# Reading a Designed Interface on SecB, Substitution by Substitution

## The target

The target is the protein-export chaperone SecB from Leuconostoc mesenteroides; the sequence shown may be one domain of it. SecB proteins help keep newly made proteins ready for export from the bacterial cell.

Target sequence: MAKPSAFQFSNPILEKISFNLNDNPELETGKLSLKFGTTDFEDDGSGGKSAKARLIISNEDTELTNPKEQLPYEFSVTYTAVFHWSSSDISDDQASKLLYVNGQALLLSYFRPIINTVVRASGAPNFNLPFIDFRDDGPIEKLKNKNNQ

The binder is a minibinder of 90 residues.

Starting binder sequence: SIKTLKFGDSEIEYIEDIYDENGELVAAKFAAKLNMEDKEELIEYIREKAGDNPFIEALIERLEEAEDQEEFQGIAGDLIRPFLYQMQQQ

Structure prediction before any mutation:
């Protein structure tokens, strides 16, 4: 019988949300970007390690020349959580991969109902976040730096 | 042309492997239509494959709280993404 790894996490926190309805709410939501990063891994004093992970999801697009006329709204949402794991069970390399793949998916799951609620409340057409393709070389930035925000 | 896995009214379709410039496999691309009526079957399958993985259990909890098909579809897609290739090997 296989057992899952010993990985624990705090309840994710909505750290920041911005939403601005534009003049043409019937337009398509545009391209989404995701930015994921973690703090350095730190010893917790009990034989384990911890890190904070952050996911930022936005439809803001710096390539648009007139976003207020080309997007129905502009939003940016930030979710964070703190993760803990046992160093004897999970190496730093394994933890990094678990955070990038599974931690990101976890944070994304908390984002979906929030943005759906906000968009619906604004009177814009319904929007559900589409299934986001996993790509190692995509526009997702990999951040493993100290987070000073 | 692409392998399809079905259960109930749900479908999961493997699209393609994604390789880097050195020819190394780095991702797989899937499409999924996941129906709320198949929730319990999906959850049982995932638990069998993942065991007691805390990430998986957290996502299952979120999935059980979904209130409509659109919310369910999104969470279910996030949940099954790590296991899609394994599901197609059946």
């Amino acid at each position: 019988m296989a057992k899952p790894s010993a990985f624990q996490f705090s309840n994710p926190i909505l750290e920041k949300i911005s939403f601005n309805l534009n003049d043409n709410p019937e337009l398509e939501t545009g391209k989404l970007s995701l930015k994921f990063g973690t703090t350095d891994f730190e010893d917790d004093g009990s034989g384990g390690k911890s890190a904070k992970a952050r996911l930022i999801i936005s439809n803001e697009d710096t390539e648009l020349t007139n976003p207020k006329e080309q997007l129905p709204y502009e939003f940016s949402v930030t979710y964070t959580a703190v993760f803990h794991w046992s160093s004897s069970d999970i190496s730093d390399d394994q933890a990094s991969k678990l955070l990038y793949v599974n931690g990101q998916a976890l944070l994304l799951s908390y984002f979906r109902p929030i943005i759906n609620t906000v968009v619906r409340a604004s009177g814009a057409p319904n929007f559900n976040l589409p299934f986001i393709d996993f790509r190692d070389d995509g526009p997702i930035e990999k951040l493993k730096n100290k987070n000073n925000q | 042309s692409i392998k399809t896995l079905k259960f109930g009214d749900s479908e999961i379709e493997y699209i393609e492997d994604i390789y880097d410039e050195n020819g190394e496999l780095v991702a797989a691309k899937f499409a999924a239509k996941l129906n709320m009526e198949d929730k319990e079957e999906l959850i049982e399958y995932i638990r069998e494959k993942a065991g007691d993985n805390p990430f998986i259990e957290a996502l299952i909890e979120r999935l059980e709280e979904a209130e409509d098909q659109e919310e369910f579809q999104g969470i279910a897609g996030d949940l099954i993404r790590p296991f899609l290739y394994q599901m197609q090997q059946q």

Structures and outcomes alike are computed here; nothing has been measured in a laboratory.

## The site

The binder faces a mixed surface on the target. One part is greasy: Phe7, Phe9 and Phe83 on strands, beside Asn102 and Gly103. A helix then runs past Ala105, Leu108, Ser109 and Tyr110 to a positive charge, Arg112. Further out lie Arg120, Asn128, Ile132 and Phe134.

In the starting model, the binder's helix 2 covers the phenylalanines with Phe55 and Ala58, and reaches Ser109 and Tyr110 with Arg62. Its helix 3 brings Asp78 to Arg112. This design is the first current lead, and each trial is compared with the current lead of its moment.

## Trial 1: F55L/A58G

Please excuse the basic question, but what does F55L/A58G do to affinity for the target?

Result: It is predicted to reduce it, so the current lead stays. Both residues sit on the binder's helix 2. Phe55 packs against the target's Phe7, Phe83, Asn102 and Gly103, and Ala58 against Phe9. The variant's modelled complex is too uncertain to show what replaces these contacts. Both new side chains are smaller, which probably leaves the greasy patch less well covered, but the pair cannot be separated.

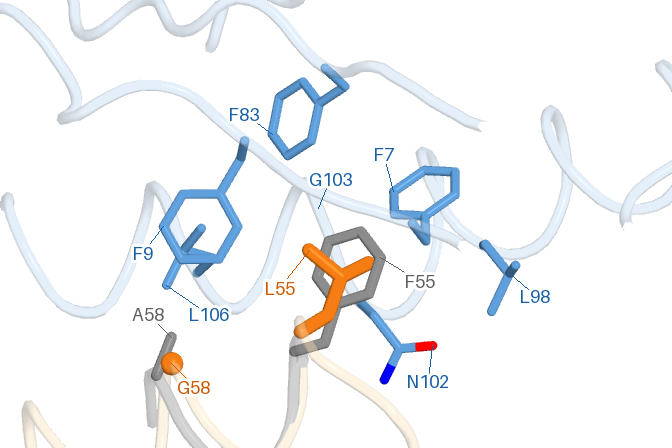
Close-up of F55L/A58G near target residues Phe7, Phe9, Phe83 and Asn102, with the old side chains gray, the new ones orange and the target's residues blue. The close-ups each come from a single predicted structure, whose polar contacts are dashed; some don't hold up in repeat predictions, and the text doesn't count them.

## Trial 2: R81D

Does R81D weaken or strengthen binding to the target?

Result: Neither; predicted binding is steady, and the current lead stays. Arg81, on the binder's helix 3, uses its side chain to hydrogen-bond the backbone of the target's Ile132, and it packs against Phe134. Asp81 has no lasting contact with the target, and the binder shifts in the model. The arginine's contacts therefore seem to contribute little that the shifted pose cannot make up.

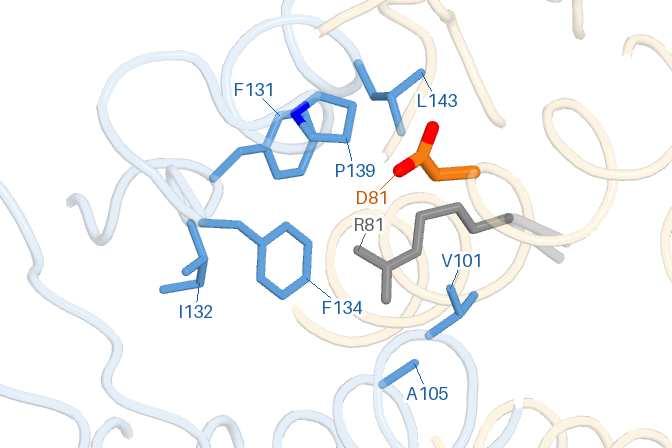
Close-up of R81D near target residues Phe131, Ile132 and Phe134.

## Trial 3: R62I

Does the R62I variant retain less affinity for the target than the current lead?

Result: Yes, it is predicted to retain less, and the lead is unchanged. Arg62, on the binder's helix 2, hydrogen-bonds the backbone of the target's Ser109 through its side chain and packs on Ser109 and Tyr110. No reliable placement emerges for Ile62. Isoleucine cannot form that side-chain hydrogen bond, which is a likely part of the loss.

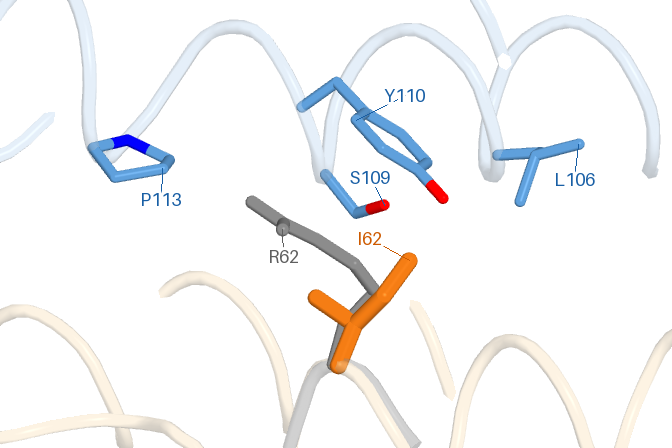
Close-up of R62I, the variant laid onto the earlier design's pose, near target residues Ser109 and Tyr110.

## Trial 4: I18R

What's I18R likely to do to binding?

Result: Likely nothing, by prediction; the current lead holds its place. Residue 18 lies on the binder's strand 2 and has no lasting contact with the target as either isoleucine or arginine. Elsewhere, the binder's Ala28 gains a backbone pairing with the target's Asp133, and Phe30 packs on Phe131 and Ile132, while the salt bridge from Asp68 to Arg120 disappears. These gains and losses may roughly cancel.

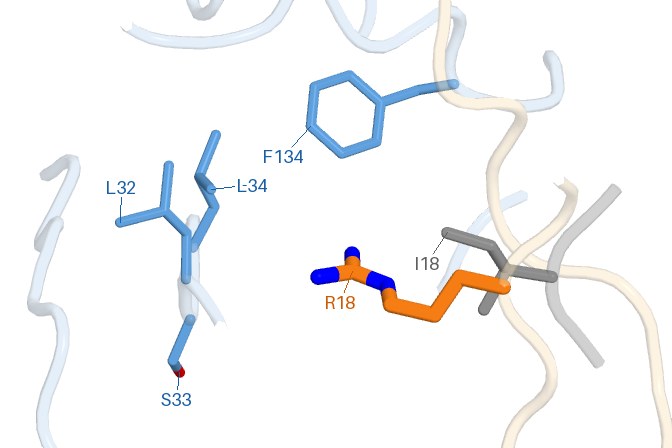
Close-up of I18R, the old binder laid onto the new pose, near target residues Leu32, Ser33, Leu34 and Phe134.

## Trial 5: N53S/R81E

I wonder if you could help me understand the effect of N53S/R81E on how well the binder recognises the target.

Result: Recognition is predicted to suffer, and the current lead remains. Asn53, in a binder loop, has no lasting target contact to lose. Arg81 has its hydrogen bond to the backbone of Ile132 and its packing on Phe134. The variant's interface cannot be read with confidence. Glu81 reverses the charge, but so does the tolerated R81D, so charge alone does not explain the drop, and neither substitution can be singled out.

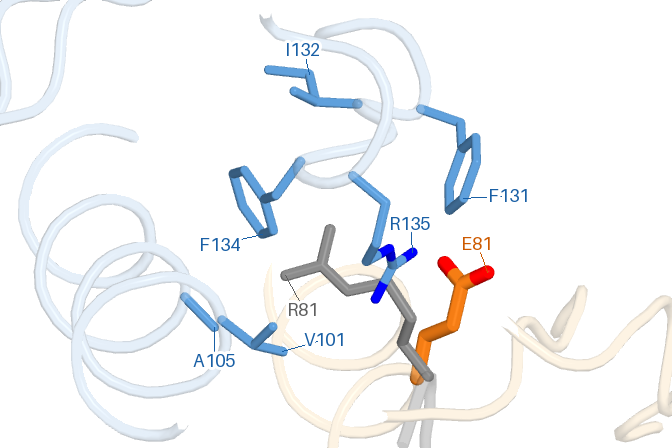
Close-up of R81E from this trial near target residues Phe131, Ile132, Phe134 and Arg135.

## Trial 6: D78Y/R81I

I'm planning to introduce D78Y/R81I. What happens to binding?

Result: Binding is predicted to decrease, leaving the current lead in place. Both positions are on the binder's helix 3. Asp78 packs on the target's Leu108 and forms a salt bridge with Arg112; Arg81 contacts Ile132 and Phe134. The new contacts cannot be modelled reliably. Tyrosine has no negative charge to offer Arg112, a plausible cause, though R81I may share the blame.

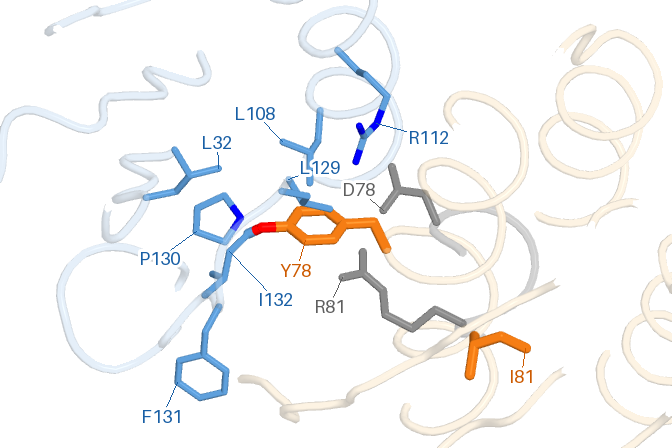
Close-up of D78Y/R81I near target residues Leu108, Arg112, Phe131 and Ile132.

## Trial 7: R62K/E71D

Please excuse the basic question, but what does R62K/E71D do to affinity for the target?

Result: The prediction is that it reduces it, and the lead does not change. Arg62 holds the backbone of Ser109 and packs on Ser109 and Tyr110. Glu71, on the binder's helix 3, makes only slight contact with the target's Pro113 and Asn128. The altered interface is not predicted clearly. Lysine keeps the positive charge, so charge alone may not be enough at position 62, but E71D clouds that reading.

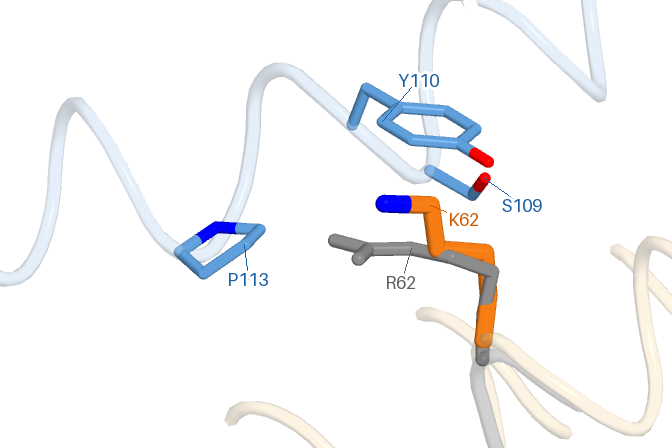
Close-up of R62K from this trial, the variant laid onto the earlier design's pose, near target residues Ser109, Tyr110 and Pro113.

## Trial 8: R62F

Does R62F weaken or strengthen binding to the target?

Result: It weakens it, according to the prediction, and the current lead stands. Arg62 again starts with its hydrogen bond to the backbone of Ser109 and its packing on Ser109 and Tyr110. Where Phe62 settles is unclear. Phenylalanine is large and greasy but, like isoleucine, cannot make the polar contact, so bulk alone seems a poor substitute.

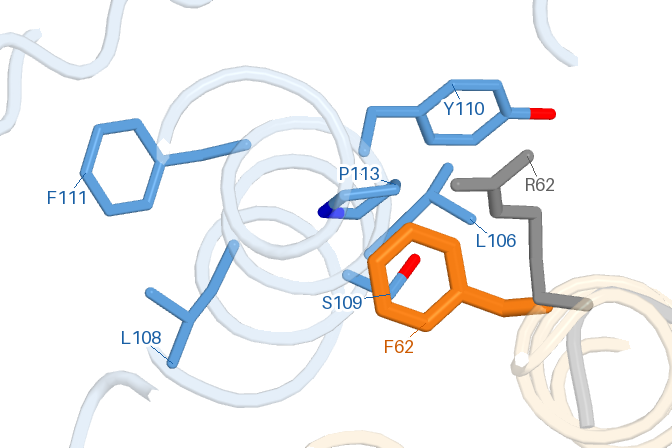
Close-up of R62F, the variant laid onto the earlier design's pose, near target residues Leu106, Ser109 and Tyr110.

## Trial 9: E70D

Does the E70D variant retain less affinity for the target than the current lead?

Result: No, it is predicted to retain about the same; the lead is kept. Glu70, on the binder's helix 3, hydrogen-bonds the target's Asn128 and packs against it. Asp70 keeps the packing but not the hydrogen bond, perhaps because its side chain is shorter. That one bond appears to be dispensable.

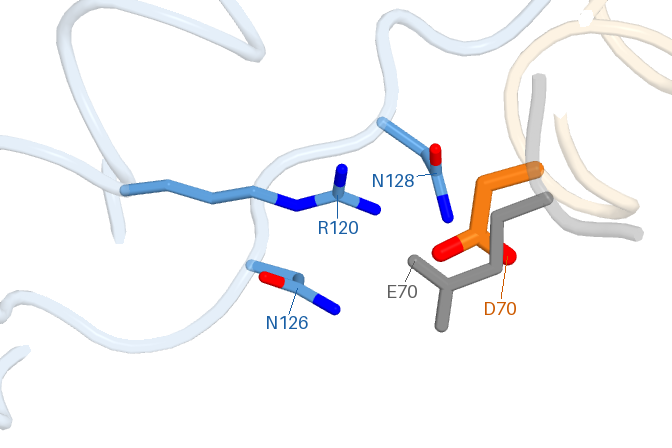
Close-up of E70D near target residues Arg120, Asn126 and Asn128.

## Trial 10: E71N/R81E

What's E71N/R81E likely to do to binding?

Result: Likely enhance it, by prediction, and this variant becomes the current lead. Glu71 only grazes the target, whereas Asn71 packs on Pro113 and hydrogen-bonds Asn116. Glu81 gives up Arg81's contacts and sits against Asp133, a like charge that should not help. The binder also shifts: Pro54 gains a backbone hydrogen bond to Ser5, Glu70 packs on Asn116 and Gln73 on Phe131. Asn71's new contacts are a plausible source of the gain, but the two substitutions are not separated.

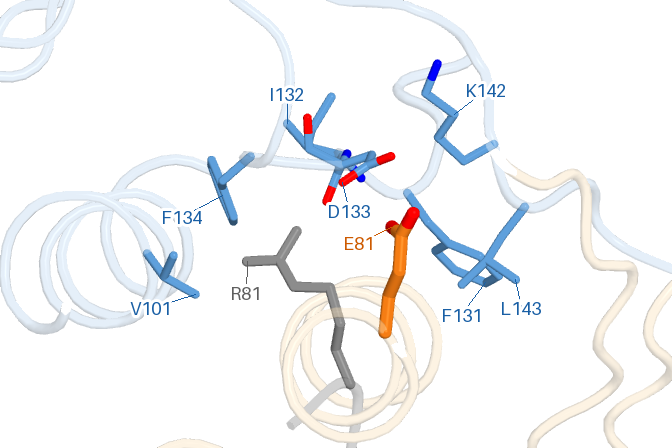
Close-up of R81E from this trial near target residues Phe131, Ile132, Asp133 and Phe134.

## Trial 11: D78Y

I wonder if you could help me understand the effect of D78Y on how well the binder recognises the target.

Result: Recognition is predicted to suffer badly, and the current lead stays. In this lead, Asp78 packs on Leu108, forms a salt bridge with Arg112 and hydrogen-bonds the backbone of Ile132. Tyr78 yields no trustworthy set of contacts. Here the substitution stands alone, and the loss of a negative charge facing Arg112 is the likeliest reason.

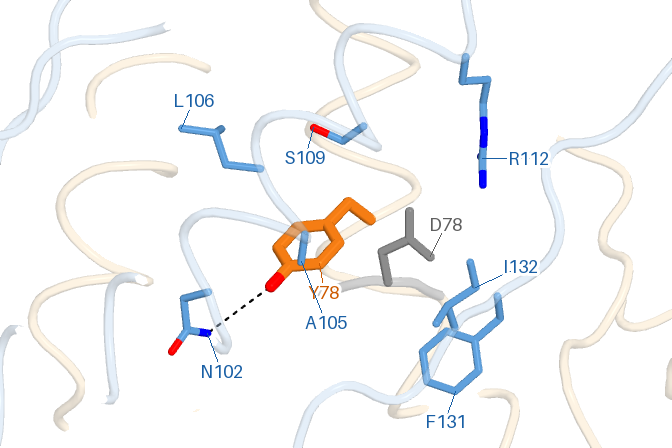
Close-up of D78Y near target residues Ser109, Arg112, Phe131 and Ile132.

## Trial 12: A32L

I'm planning to introduce A32L. What happens to binding?

Result: Binding is predicted to stay put, and so does the lead. Ala32, on the binder's strand 3, pairs backbone to backbone with the target's Lys144 and Lys146. In the shifted model, Leu32 loses that pairing and packs on Phe131 instead. A greasy contact may be compensating for the lost hydrogen bonds.

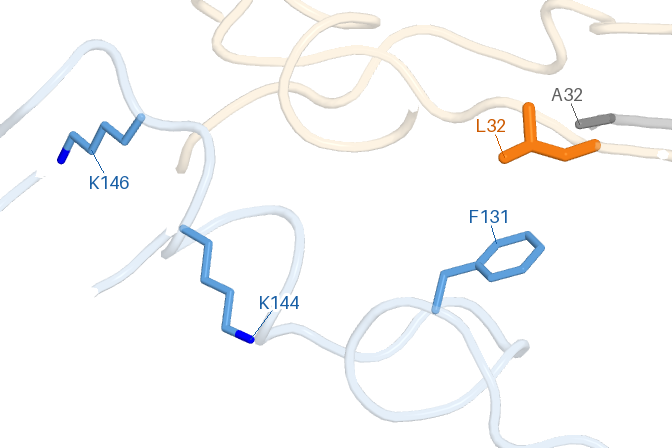
Close-up of A32L near target residues Phe131, Lys144 and Lys146.

## Trial 13: I75V

Please excuse the basic question, but what does I75V do to affinity for the target?

Result: It is predicted to reduce it by a wide margin; the current lead is untouched. Ile75, on the binder's helix 3, packs on the target's Ser109. The position of Val75 is not predicted reliably. Valine is only slightly smaller, and the single contact seen does not explain so large a fall.

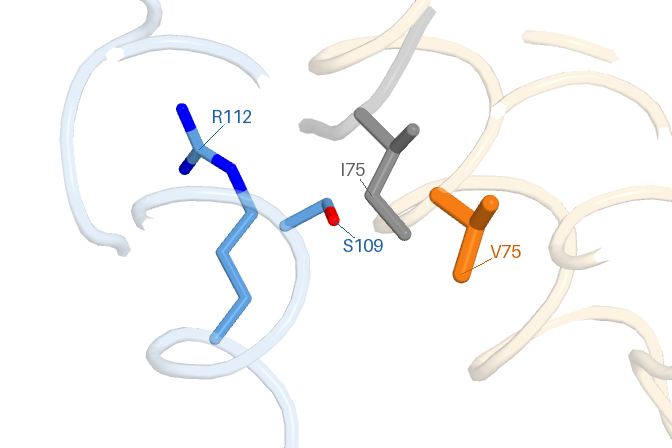
Close-up of I75V near target residues Ser109 and Arg112.

## Trial 14: P82V

Does P82V weaken or strengthen binding to the target?

Result: It strengthens it greatly, by prediction, and the variant becomes the current lead. Pro82, on the binder's helix 3, packs on Val101; Val82 packs on Asn102. As the binder shifts, Phe30 packs on Phe131, Asp52 on Ser5 and Asn53 on Pro4. In exchange, Asn53 loses a hydrogen bond to Asn102, and Pro54 loses its backbone bond to Ser5 and its packing on Leu98. The swap at residue 82 looks too modest to explain the gain, which may owe more to the new pose.

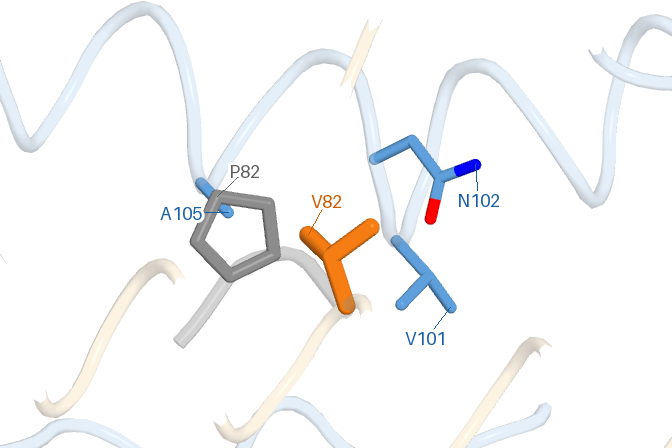
Close-up of P82V, the old binder laid onto the new pose, near target residues Val101, Asn102 and Ala105.

## Trial 15: F30D

Does the F30D variant retain less affinity for the target than the current lead?

Result: No, the prediction is that it retains about the same, and the lead carries on. Phe30, on the binder's strand 3, packs on Phe131, while Asp30 has no lasting target contact. In the shifted pose, Glu81 packs on Asp133 and forms a salt bridge with Arg135, and Glu70 packs on Asn126; Leu59 loses Ala105. The new charge pairing may offset the lost aromatic contact.

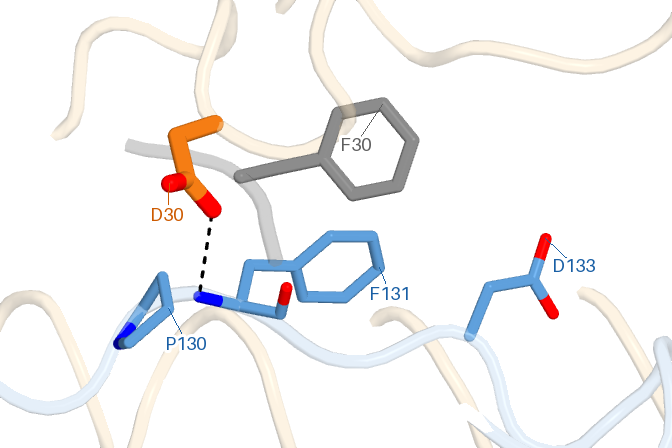
Close-up of F30D near target residues Pro130, Phe131 and Asp133.

## Trial 16: D78M

What's D78M likely to do to binding?

Result: Likely diminish it sharply, by prediction; the current lead remains. Asp78 now packs on Leu108 and Ser109, hydrogen-bonds the backbone of Ser109 and keeps its salt bridge with Arg112. Met78 packs on Ala105 and Leu108 only. Leu59 also loses Leu106, and Glu70 loses Asn128. Greasy contact apparently cannot replace the charge and hydrogen bond.

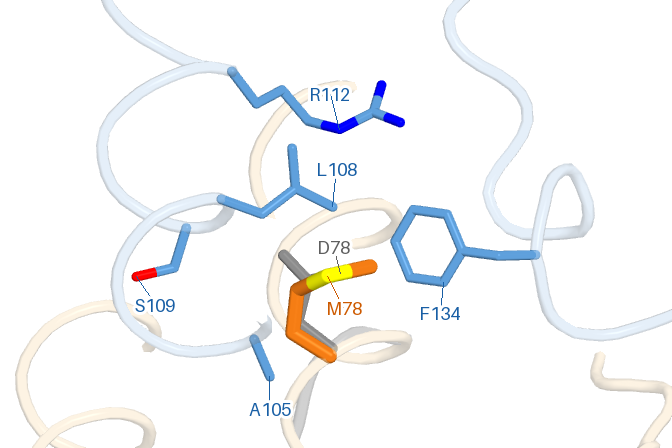
Close-up of D78M near target residues Ala105, Leu108, Ser109 and Arg112.

## Trial 17: A28V

I wonder if you could help me understand the effect of A28V on how well the binder recognises the target.

Result: Recognition is predicted to improve, and the variant becomes the current lead. Residue 28, on the binder's strand 3, has no lasting target contact before or after. Elsewhere, Glu70 hydrogen-bonds and packs on Asn126, while Leu59 loses Ala105. Any benefit from Val28 must be indirect, and the contacts do not show how it arises.

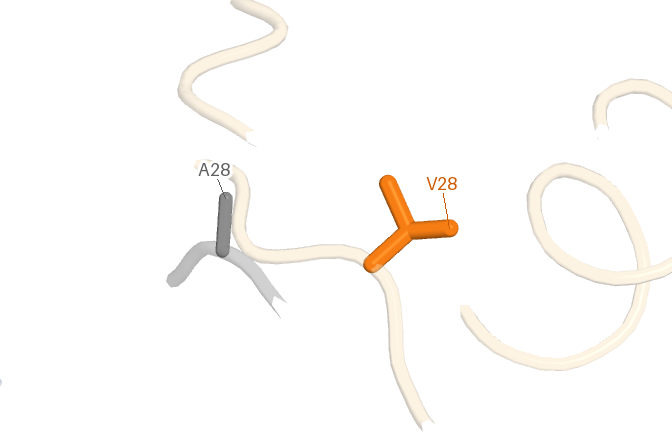
Close-up of A28V, the old binder laid onto the new pose, with no target residue close enough to be drawn.

## Trial 18: A58V/D78H

I'm planning to introduce A58V/D78H. What happens to binding?

Result: Binding is predicted to decrease, so the current lead stays. Val58 keeps Ala58's packing on Phe9 and adds Leu106. His78 packs on Ala105, Leu108 and Arg112 and hydrogen-bonds Arg112, but the salt bridge and the bond to the backbone of Ser109 are gone. Pro54 loses Phe7, Leu59 loses Leu106, and Glu70 loses its bond to Asn126. Losing the negative charge at position 78 is a reasonable suspect, though A58V may contribute.

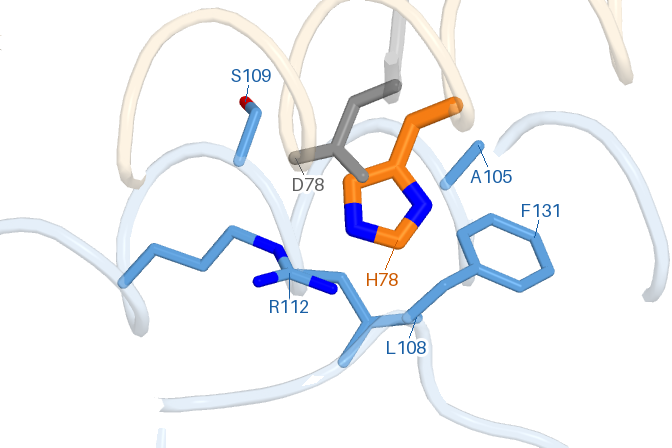
Close-up of D78H from this trial near target residues Ala105, Leu108, Ser109 and Arg112.

## Trial 19: N71D

Please excuse the basic question, but what does N71D do to affinity for the target?

Result: It is predicted to leave it alone, and the current lead is kept. Asn71 packs on Pro113 and hydrogen-bonds Asn116, and Asp71 does both as well. Glu70 loses its contacts with Asn126, apparently at little cost. The two side chains are similar in size, which fits the even outcome.

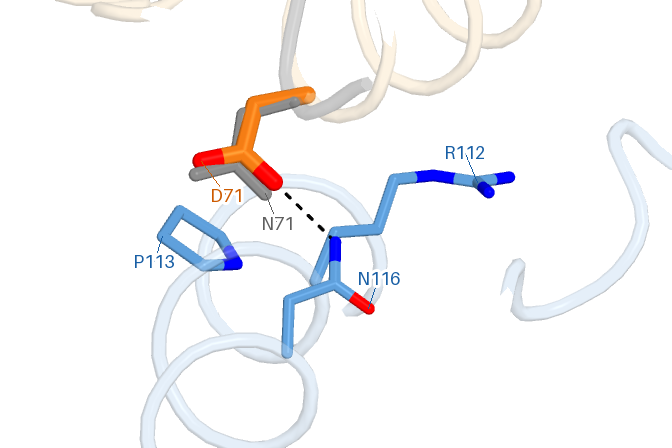
Close-up of N71D near target residues Arg112, Pro113 and Asn116.

## The best design

The overall best is the lead from trial 17, which carries A28V/E71N/R81E/P82V relative to the start. It is predicted to bind far better than the starting design, with a confidently modelled interface.

Final binder sequence: SIKTLKFGDSEIEYIEDIYDENGELVAVKFAAKLNMEDKEELIEYIREKAGDNPFIEALIERLEEAEDQENFQGIAGDLIEVFLYQMQQQ

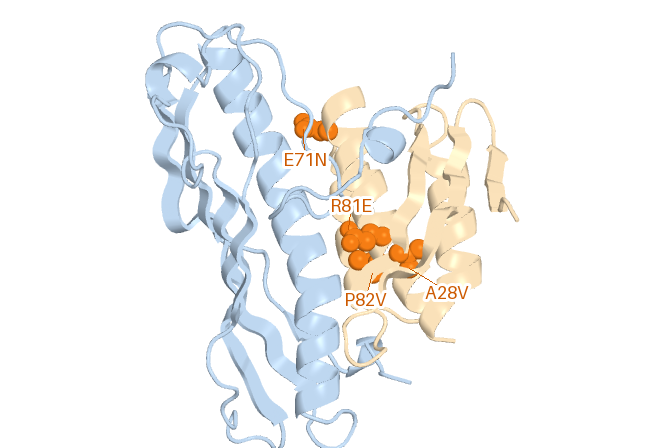
The whole final complex, with the target pale blue, the binder pale orange, and the side chains that differ from the start shown as orange spheres.

## What this target wants from a binder

The predictions favor a negative charge at binder position 78, facing Arg112. Tyrosine and methionine each cost a great deal there alone, and histidine fares poorly alongside A58V. Position 62 favors arginine beside Ser109 and Tyr110: isoleucine and phenylalanine both lose, and lysine loses in company with E71D. Position 75 favors isoleucine over even the slightly smaller valine, for reasons the contacts leave open.

Against Phe7, Phe9 and Phe83, the best design keeps Phe55 and Ala58. Shrinking both together is predicted to hurt, though neither is tested alone. At position 71, a small polar side chain that reaches Pro113 and Asn116 suits the site, and asparagine and aspartate look equivalent.

Other positions are more forgiving. Glutamate and aspartate score alike at position 70, as do phenylalanine and aspartate at position 30, and alanine and leucine at position 32. Position 81 tolerates aspartate, while glutamate appears in one losing pair and one winning pair, so its own effect is unresolved. Valine is favored at positions 82 and 28, probably through the pose more than through direct contact.

What to avoid, then, is trading the charge at 78 or the arginine at 62 for greasy bulk, or trimming the side chain at 75.